# Side-chain substitutions in a minibinder against a bacterial RNA polymerase sigma factor

Target, a bacterial RNA polymerase sigma factor: MKNRDFEEYYLKYRSLVVKVAMDRIGNYQVAQEICQKVFIAFYTNMERIEPAFVKAWLIRCTNNAVIDYMRMAQTKKEVLSTNSVSVDGNNLVEKSMELYQEKMYSRDLAGRIFREVRAVNEQWYEVLILCCVEGMSYAEAAKKLDISESVLRARLYRARVYIKEKFGDEYKECKL

Starting minibinder: GLSEEEREEKREKFMKRVKSIKEKAEKLDDDDEEDKDKKFDLKSELILANFFYGQDGDTEEYLKVLRAL

In silico complex, binder last:
Amino acid sequence: MKNRDFEEYYLKYRSLVVKVAMDRIGNYQVAQEICQKVFIAFYTNMERIEPAFVKAWLIRCTNNAVIDYMRMAQTKKEVLSTNSVSVDGNNLVEKSMELYQEKMYSRDLAGRIFREVRAVNEQWYEVLILCCVEGMSYAEAAKKLDISESVLRARLYRARVYIKEKFGDEYKECKL
Amino acid sequence: GLSEEEREEKREKFMKRVKSIKEKAEKLDDDDEEDKDKKFDLKSELILANFFYGQDGDTEEYLKVLRAL
């Protein structure tokens, strides 16, 4: 269930998110507010984020939220000194998080690829994880999976064909 | 299948991308939290390069860079 999975991630990573924010901000109440916004954004996007990337996603989201908070604090100071149009600080953070979510979505392409490959063929997924993410040699991965290196190489080849056919155009656009 | 020219073009793109990622990673400070985030982004980029340009037998330099990230 999405809600149960979310609660597990929240318990696992909440203290890390608060610590990352506190190390930059130095204000516990603000760090807590950033943490809440980060986990709201995470909840909205968690189905798009491969589990292997969740920690990194949360750290990056937190750092960007800290940067946006600092930008809005500076902008609020400048607005007050110039008597210009008022801006809702919470609205600016919400808009900055939406822009960050769009960038994180396009950078989460690897995560979407893993989900799609796993849904199509779990054996392809297994060889991709061991060889391309965990850095095992073909011999080590084949031994772990109790298959020949020939079978392993065939699975990698077929997984790459599938990935290129399904995601190749999207990958080119992200890199450009 | 791919022609020999297409395979060589992909190998060249792959090795160029791996080298670029290696060079960017060497500029990062392991003790800087922002640089740790950048290392993870580089790892994601490296994995994607392997998916789209990697071929059987092209793994040695990839694994060296992956293990360093």
């Amino acid at each position: 269930m999405k809600n149960r999975d979310f609660e597990e991630y929240y318990l696992k990573y909440r203290s890390l998110v608060v610590k990352v924010a506190m190390d930059r901000i130095g204000n516990y109440q603000v760090a807590q507010e950033i943490c809440q916004k980060v986990f709201i954004a995470f909840y909205t996007n968690m189905e798009r984020i491969e589990p292997a990337f969740v920690k990194a996603w949360l750290i990056r989201c937190t750092n960007n939220a800290v940067i946006d908070y600092m930008r809005m604090a500076q902008t609020k100071k400048e607005v007050l000194s110039t008597n210009s149009v008022s801006v809702d600080g919470n609205n600016l953070v919400e808009k900055s998080m939406e822009l960050y979510q769009e960038k994180m979505y396009s950078r989460d392409l690897a995560g979407r690829i893993f989900r799609e490959v796993r849904a199509v063929n779990e054996q392809w997924y297994e060889v991709l994880i061991l060889c391309c993410v965990e850095g095992m040699s073909y011999a080590e991965a084949a031994k772990k999976l109790d298959i020949s290196e020939s079978v392993l190489r065939a699975r990698l080849y077929r997984a790459r064909v599938y990935i290129k056919e399904k995601f190749g155009d999207e990958y080119k656009e992200c890199k450009l | 299948g791919l022609s020999e020219e297409e395979r060589e073009e992909k190998r060249e793109k792959f090795m160029k991308r791996v080298k670029s990622i290696k060079e960017k990673a060497e500029k990062l400070d392991d003790d800087d939290e922002e640089d740790k985030d950048k290392k993870f982004d580089l790892k994601s980029e490296l994995i994607l390069a392997n998916f789209f340009y990697g071929q059987d037998g092209d793994t040695e330099e990839y694994l060296k860079v992956l293990r360093a990230l």

All structures and binding outcomes here are computational predictions, and none has been measured.

## F52L + D56S

The predicted effect of F52L + D56S on binding, judged against the starting design, is a large reduction. In the starting binder, F52 on helix 2 lies among target I113, I163, K164, F167, G168 and Y171, while D56, in the following loop, pairs with target R153. Leucine offers less surface and serine no charge. Either loss could matter, but the mutant cannot be placed reliably.

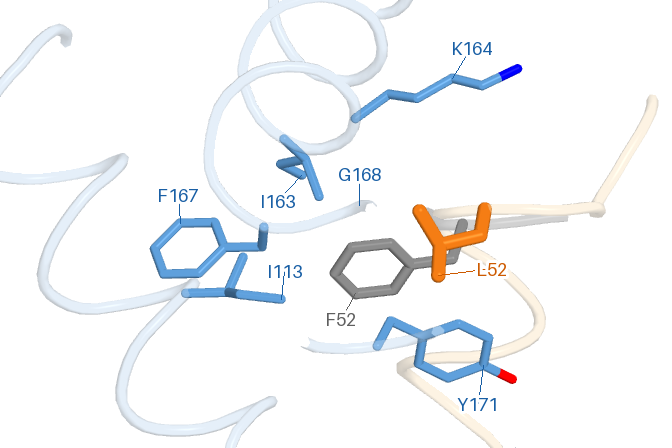
F52L near target I113, I163, F167 and Y171, with the old side chain gray, the new one orange and target residues blue. Throughout, dashed lines are the polar contacts of just the one model drawn; the discussion ignores those that don't recur across predictions.

## F51Q + Y62W

Compared with the running best, still the starting design, F51Q + Y62W produces looser predicted binding. Binder F51 occupies a hydrophobic pocket of target I113, F114, L128, C132 and I163, and Y62 on helix 3 hydrogen-bonds to the backbone of target C132. The mutant docks differently, with Q51 against target A110 and F114 and W62 against S106. A polar amide probably suits the pocket poorly, and tryptophan lacks tyrosine's hydroxyl.

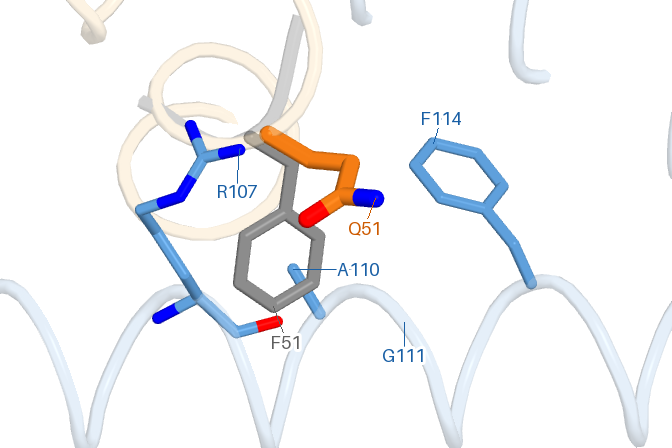
F51Q near target A110 and F114, with the old binder laid onto the new pose.

## E45V + L48A

The computed verdict on E45V + L48A is much worse binding. Binder E45 has no stable partner, whereas L48 rests against target L109, A110 and Y171. No dependable pose emerges. The likelier cause is that alanine is too short to cover leucine's nonpolar patch.

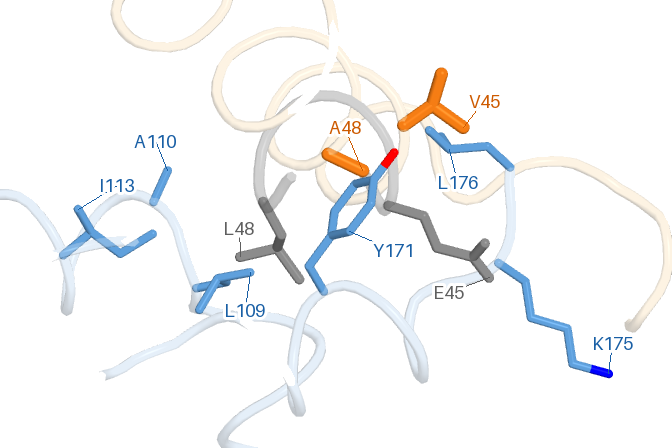
L48A and E45V near target L109, A110, Y171 and K175.

## K10Q + I47N + F52L + Y53H

K10Q + I47N + F52L + Y53H appears highly detrimental to predicted binding. Q10 removes a binder charge close to the like-charged target K164. However, I47 normally meets target F114 and V133, and both F52 and Y53 meet target Y171. Making these positions smaller or more polar plausibly outweighs any electrostatic relief, and the docking becomes uncertain.

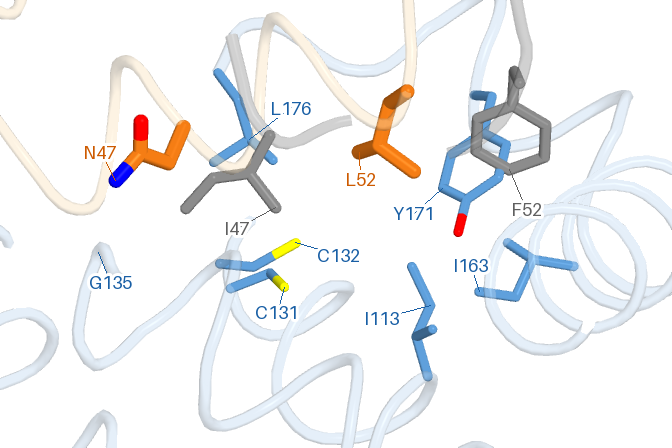
F52L and I47N near target I113, C132, I163 and Y171.

## S44I + F51L

The modelled effect of S44I + F51L on binding is an improvement. Binder S44 has no lasting contact, but isoleucine reaches target S106. L51 keeps target I113, F114 and I163 while giving up L128 and C132. Added nonpolar surface at 44, an easier fit at 51, or both may be responsible. This mutant becomes the running best.

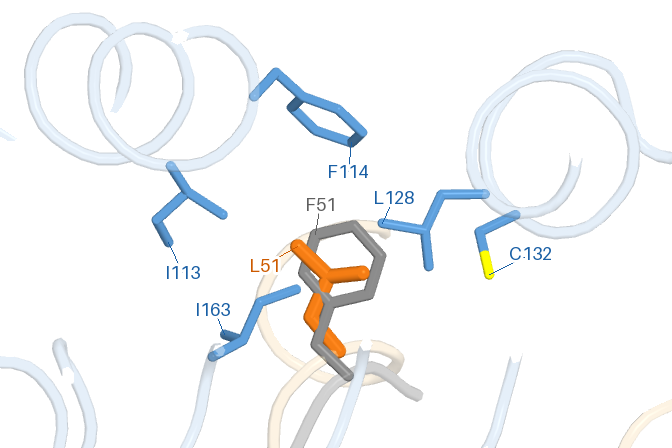
F51L among target I113, F114, L128, C132 and I163.

## F40W + A49I + Y53M + G54E

Against the running best, F40W + A49I + Y53M + G54E produces far looser predicted binding. Binder F40 lies against target R107 and Y53 against target Y171, while A49 and G54 only graze the target's Y171 and R160, respectively. Added bulk or lost glycine flexibility could disturb this fit, but without a trustworthy pose the cause stays open.

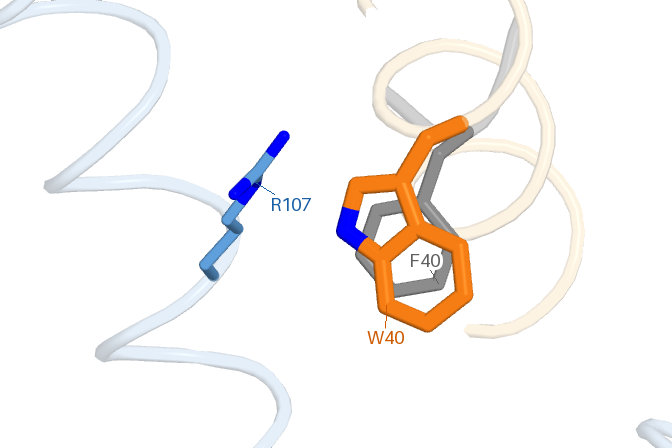
F40W beside target R107, with the mutant laid onto the earlier design's pose.

## I47P + D56I

For I47P + D56I, the predicted verdict is sharply worsened binding, and no convincing complex forms. Proline probably distorts binder helix 2 where I47 meets target F114 and V133. Isoleucine, meanwhile, can supply neither D56's hydrogen bond to target Y138 nor its salt bridge to target R153.

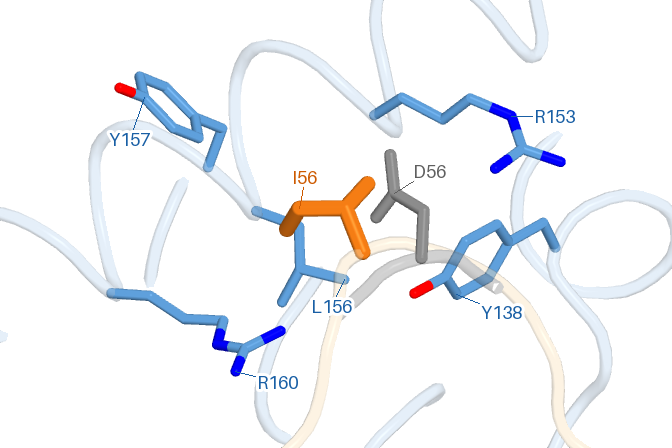
D56I near target Y138, R153 and R160.

## I44V + E45Q + I47M + L48K

I44V + E45Q + I47M + L48K appears strongly detrimental in the model. V44 loses its hold on target S106, and Q45 merely brushes target L176. M47 keeps target V133 but trades F114 for F53. K48 retains target A110 and Y171 but loses L109. Putting a charge on this nonpolar patch is a plausible cost, though it is not tested alone.

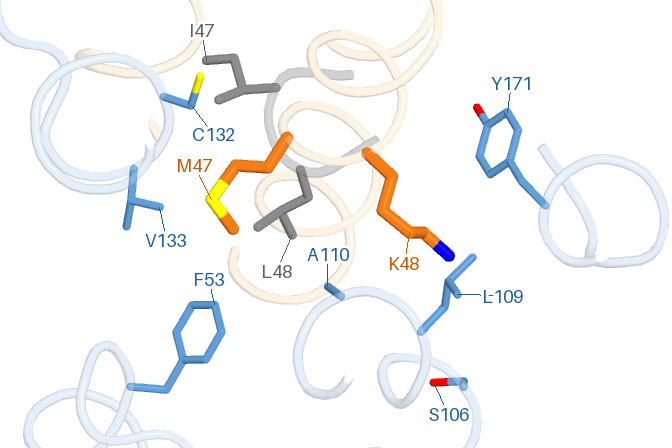
L48K and I47M near target F53, L109, A110, V133 and Y171.

## K43L + R67H

The predicted effect of K43L + R67H is neutral. Binder position 43 swaps a marginal contact with target V133 for equally faint ones with A56 and R60. H67 preserves arginine's hydrogen bond to the backbone of target G135. Binder K36 and F40 gain contacts without evident benefit, and the running best stands.

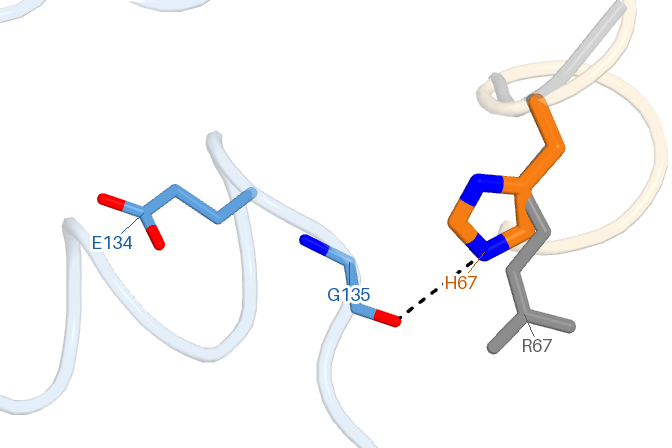
R67H near target E134 and G135, with the old binder laid onto the new pose.

## F52Y + Y53E

F52Y + Y53E produces much looser computed binding than the running best. Y52 stays against target I113, I163, F167 and Y171 but loses K164 and G168. E53 hydrogen-bonds to target Y171, and binder D37 loses its salt bridge to target K103. The added hydroxyl may fit poorly in a largely nonpolar site, or glutamate may be a poor replacement for the ring at 53.

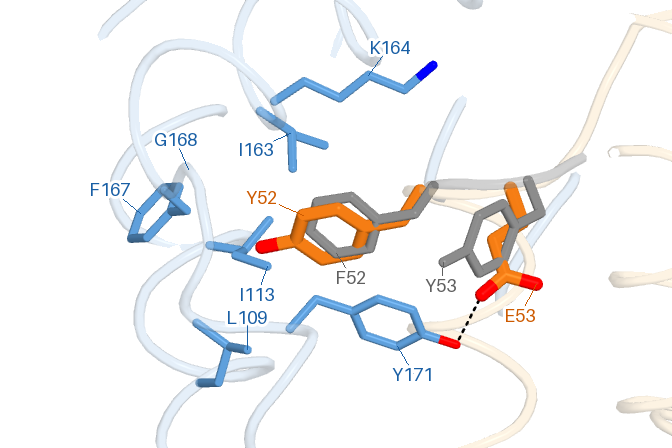
F52Y and Y53E near target I113, I163, F167 and Y171, with the old binder laid onto the new pose.

## L51F + L63A

The modelled verdict on L51F + L63A is worsened binding. Restoring phenylalanine regains target L128 and C132, but binder I47 loses target F114. A63 still meets target G135, as leucine does. The larger ring may displace its neighbor, so a deeper reach need not mean a better fit, although alanine could also contribute.

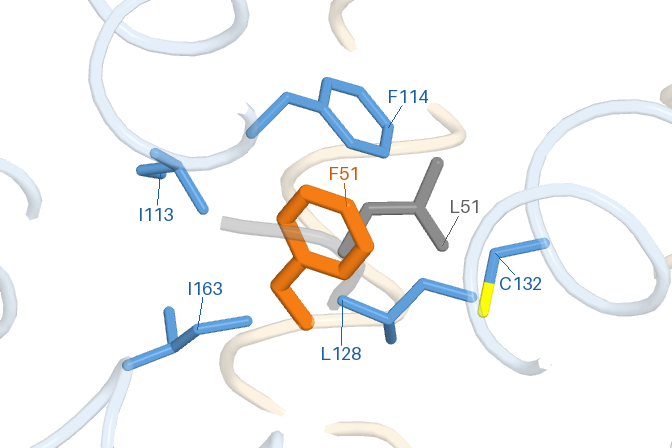
L51F among target I113, F114, L128, C132 and I163.

## F40V + L63G

F40V + L63G appears inconsequential for predicted binding and is not kept. V40 and G63 only skim their respective target partners, R107 and G135. Binder N50 and G54 gain backbone hydrogen bonds with target R160, perhaps compensating. Tolerance of glycine at 63 suggests that L51F was the costlier substitution in the previous mutant.

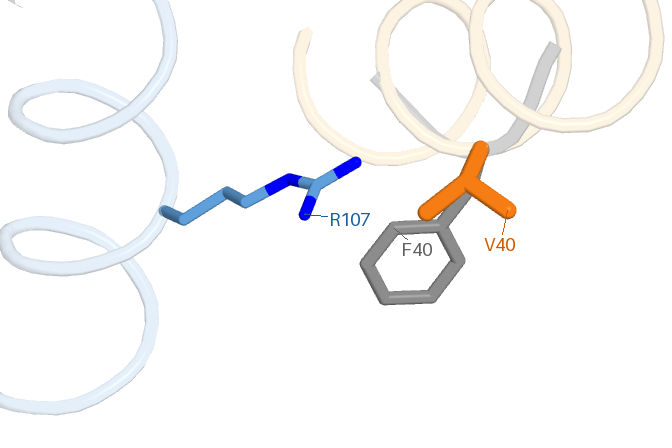
F40V beside target R107.

## K22R + L51I + D58F + T59Q

The computed effect of K22R + L51I + D58F + T59Q is neutral. Binder positions 22 and 58 remain without stable partners. I51 keeps target F114 and I163 but loses I113. Q59 stays against target Y138 and adds hydrogen bonds to the backbone of C131 and M136. Gains and losses may cancel, and the running best is unchanged.

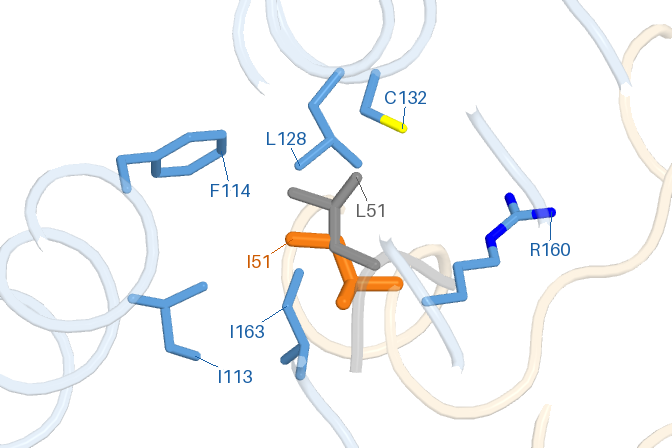
L51I near target I113, F114 and I163.

## N50Y + Q55E

Compared with the running best, N50Y + Q55E produces looser predicted binding. Y50 still meets target C132, but a backbone hydrogen bond to target R160 replaces asparagine's side-chain bond. E55, despite its charge, hardly engages that arginine. Binder L51 loses target I113 and F114, suggesting that the bulky tyrosine unseats its neighbor.

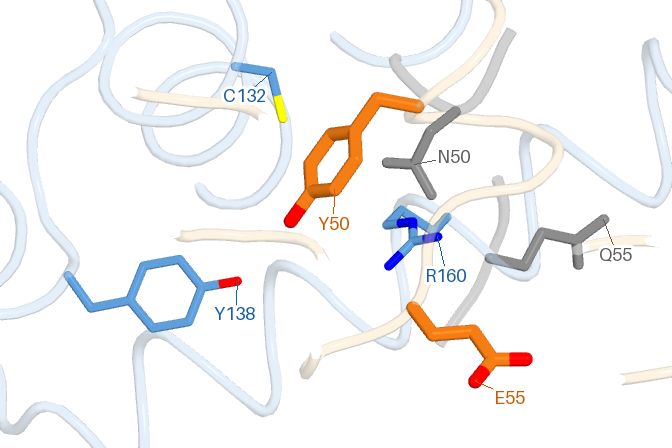
N50Y and Q55E near target C132, Y138 and R160.

## D37Q + I44V + Q55Y + L66E

The predicted verdict on D37Q + I44V + Q55Y + L66E is greatly worsened binding. Q37 gives up salt bridges to target K103 and R107. V44 still meets target S106, Y55 makes backbone hydrogen bonds with target Y138 and R160, and E66 settles against target G135. Elsewhere, binder D56 and T59 loosen their hold on target Y138, and Y62 on C132. The lost charge pairing is one possible cause among several.

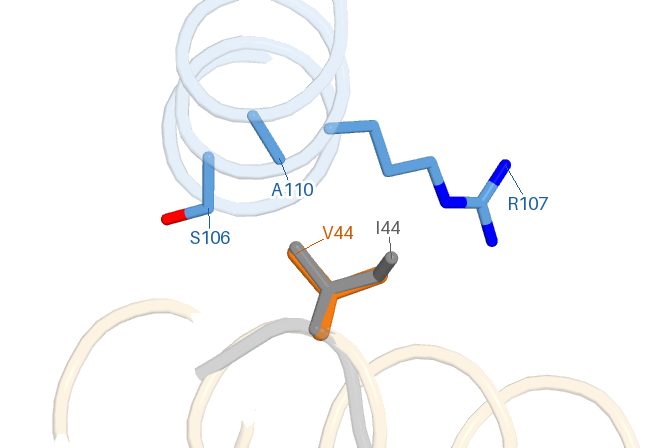
I44V near target S106, R107 and A110.

## K36R + A49V + Q55D + L63N

K36R + A49V + Q55D + L63N appears beneficial to predicted binding. R36 reaches target I67, where lysine had no stable partner, while V49, like alanine, only brushes target Y171. D55 gains a backbone hydrogen bond with target R160, and N63 bonds to the backbone of target G135. Binder D56 exchanges its salt bridge to target R153 for a backbone hydrogen bond and loses its bond to Y138. The new polar contacts may outweigh these losses, and all four substitutions enter the running best.

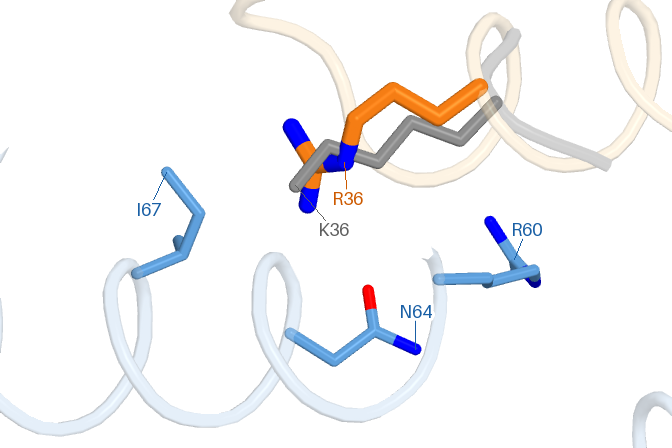
K36R near target R60, N64 and I67, with the old binder laid onto the new pose.

## L51F + D56P

The modelled effect of L51F + D56P on binding is a large reduction. F51 adds target C132 to the pocket residues that leucine now reaches. P56 allows backbone hydrogen bonds with target Y138 and R153, but binder D55 loses its bond to R160. Proline may constrain the loop unfavorably, and the ring may crowd the pocket.

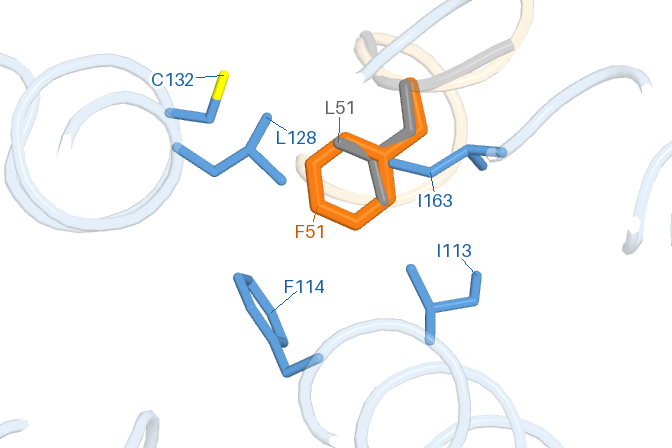
L51F within the pocket of target I113, F114, L128, C132 and I163.

## K39L + E45Q

K39L + E45Q produces tighter predicted binding than the running best. Neither original residue has a steady partner. L39 now lies against target R60, Q45 lightly touches target S106, and binder L51 extends to target C132. Replacing a positive charge near an arginine with nonpolar surface may help, though the two substitutions are not separated. Both are kept.

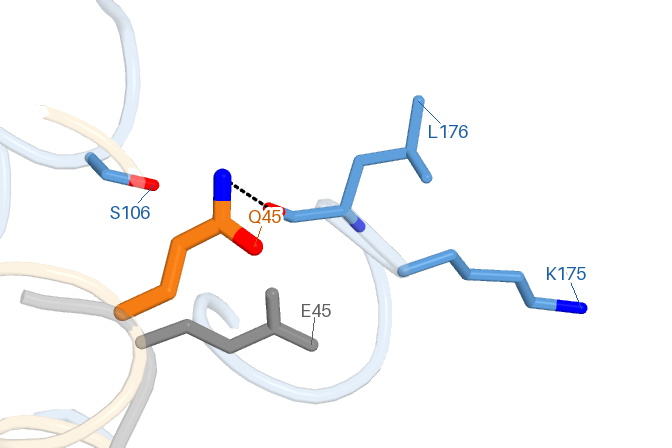
E45Q near target S106, K175 and L176.

## The final design and the target's preferences

The best design overall carries K36R + K39L + S44I + E45Q + A49V + F51L + Q55D + L63N. Its modelled interface is confident, and it is predicted to bind far better than the starting design.

Final minibinder: GLSEEEREEKREKFMKRVKSIKEKAEKLDDDDEEDRDKLFDLKIQLILVNLFYGDDGDTEEYNKVLRAL

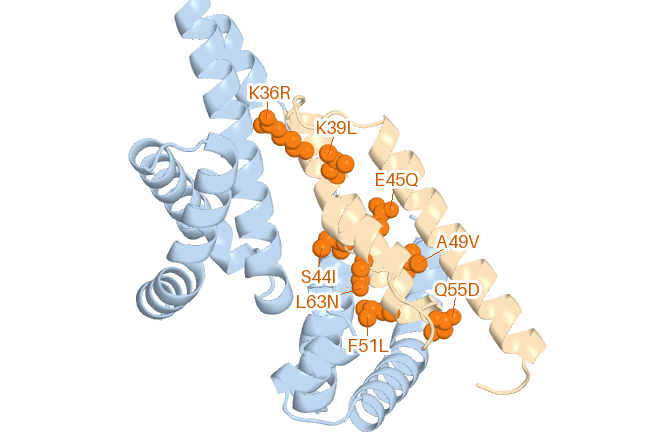
The final complex, with the target pale blue, the binder pale orange and side chains that differ from the start as orange spheres.

The predictions favor a hydrophobic face on binder helix 2. I47 covers target F114 and V133, L48 covers L109 and A110, and L51 fills the pocket around I113, F114 and I163. Phenylalanine suits position 52, among target I163, F167 and Y171, with tyrosine beside it at 53. Every mutant altering 47, 48, 52 or 53 fares much worse, though always with accompanying substitutions. Position 51 seems to prefer an aliphatic side chain to a ring, and nonpolar L39 and I44 extend the face toward target R60 and S106.

Around this core, the predictions favor polar partners. Binder D37 and D41 pair with target R107, and R36 with target D68. Binder N50, D55 and D56 hydrogen-bond with the target's R160, Y138 and R153 region, while Y62 and N63 engage the backbone of target C132 and G135. Positions 40, 43, 63 and 67 seem comparatively tolerant.

The predictions argue against shrinking or adding polarity to the core at 47, 48, 52 and 53, placing bulky rings at 50 or 51, putting proline in helix 2, and replacing D56.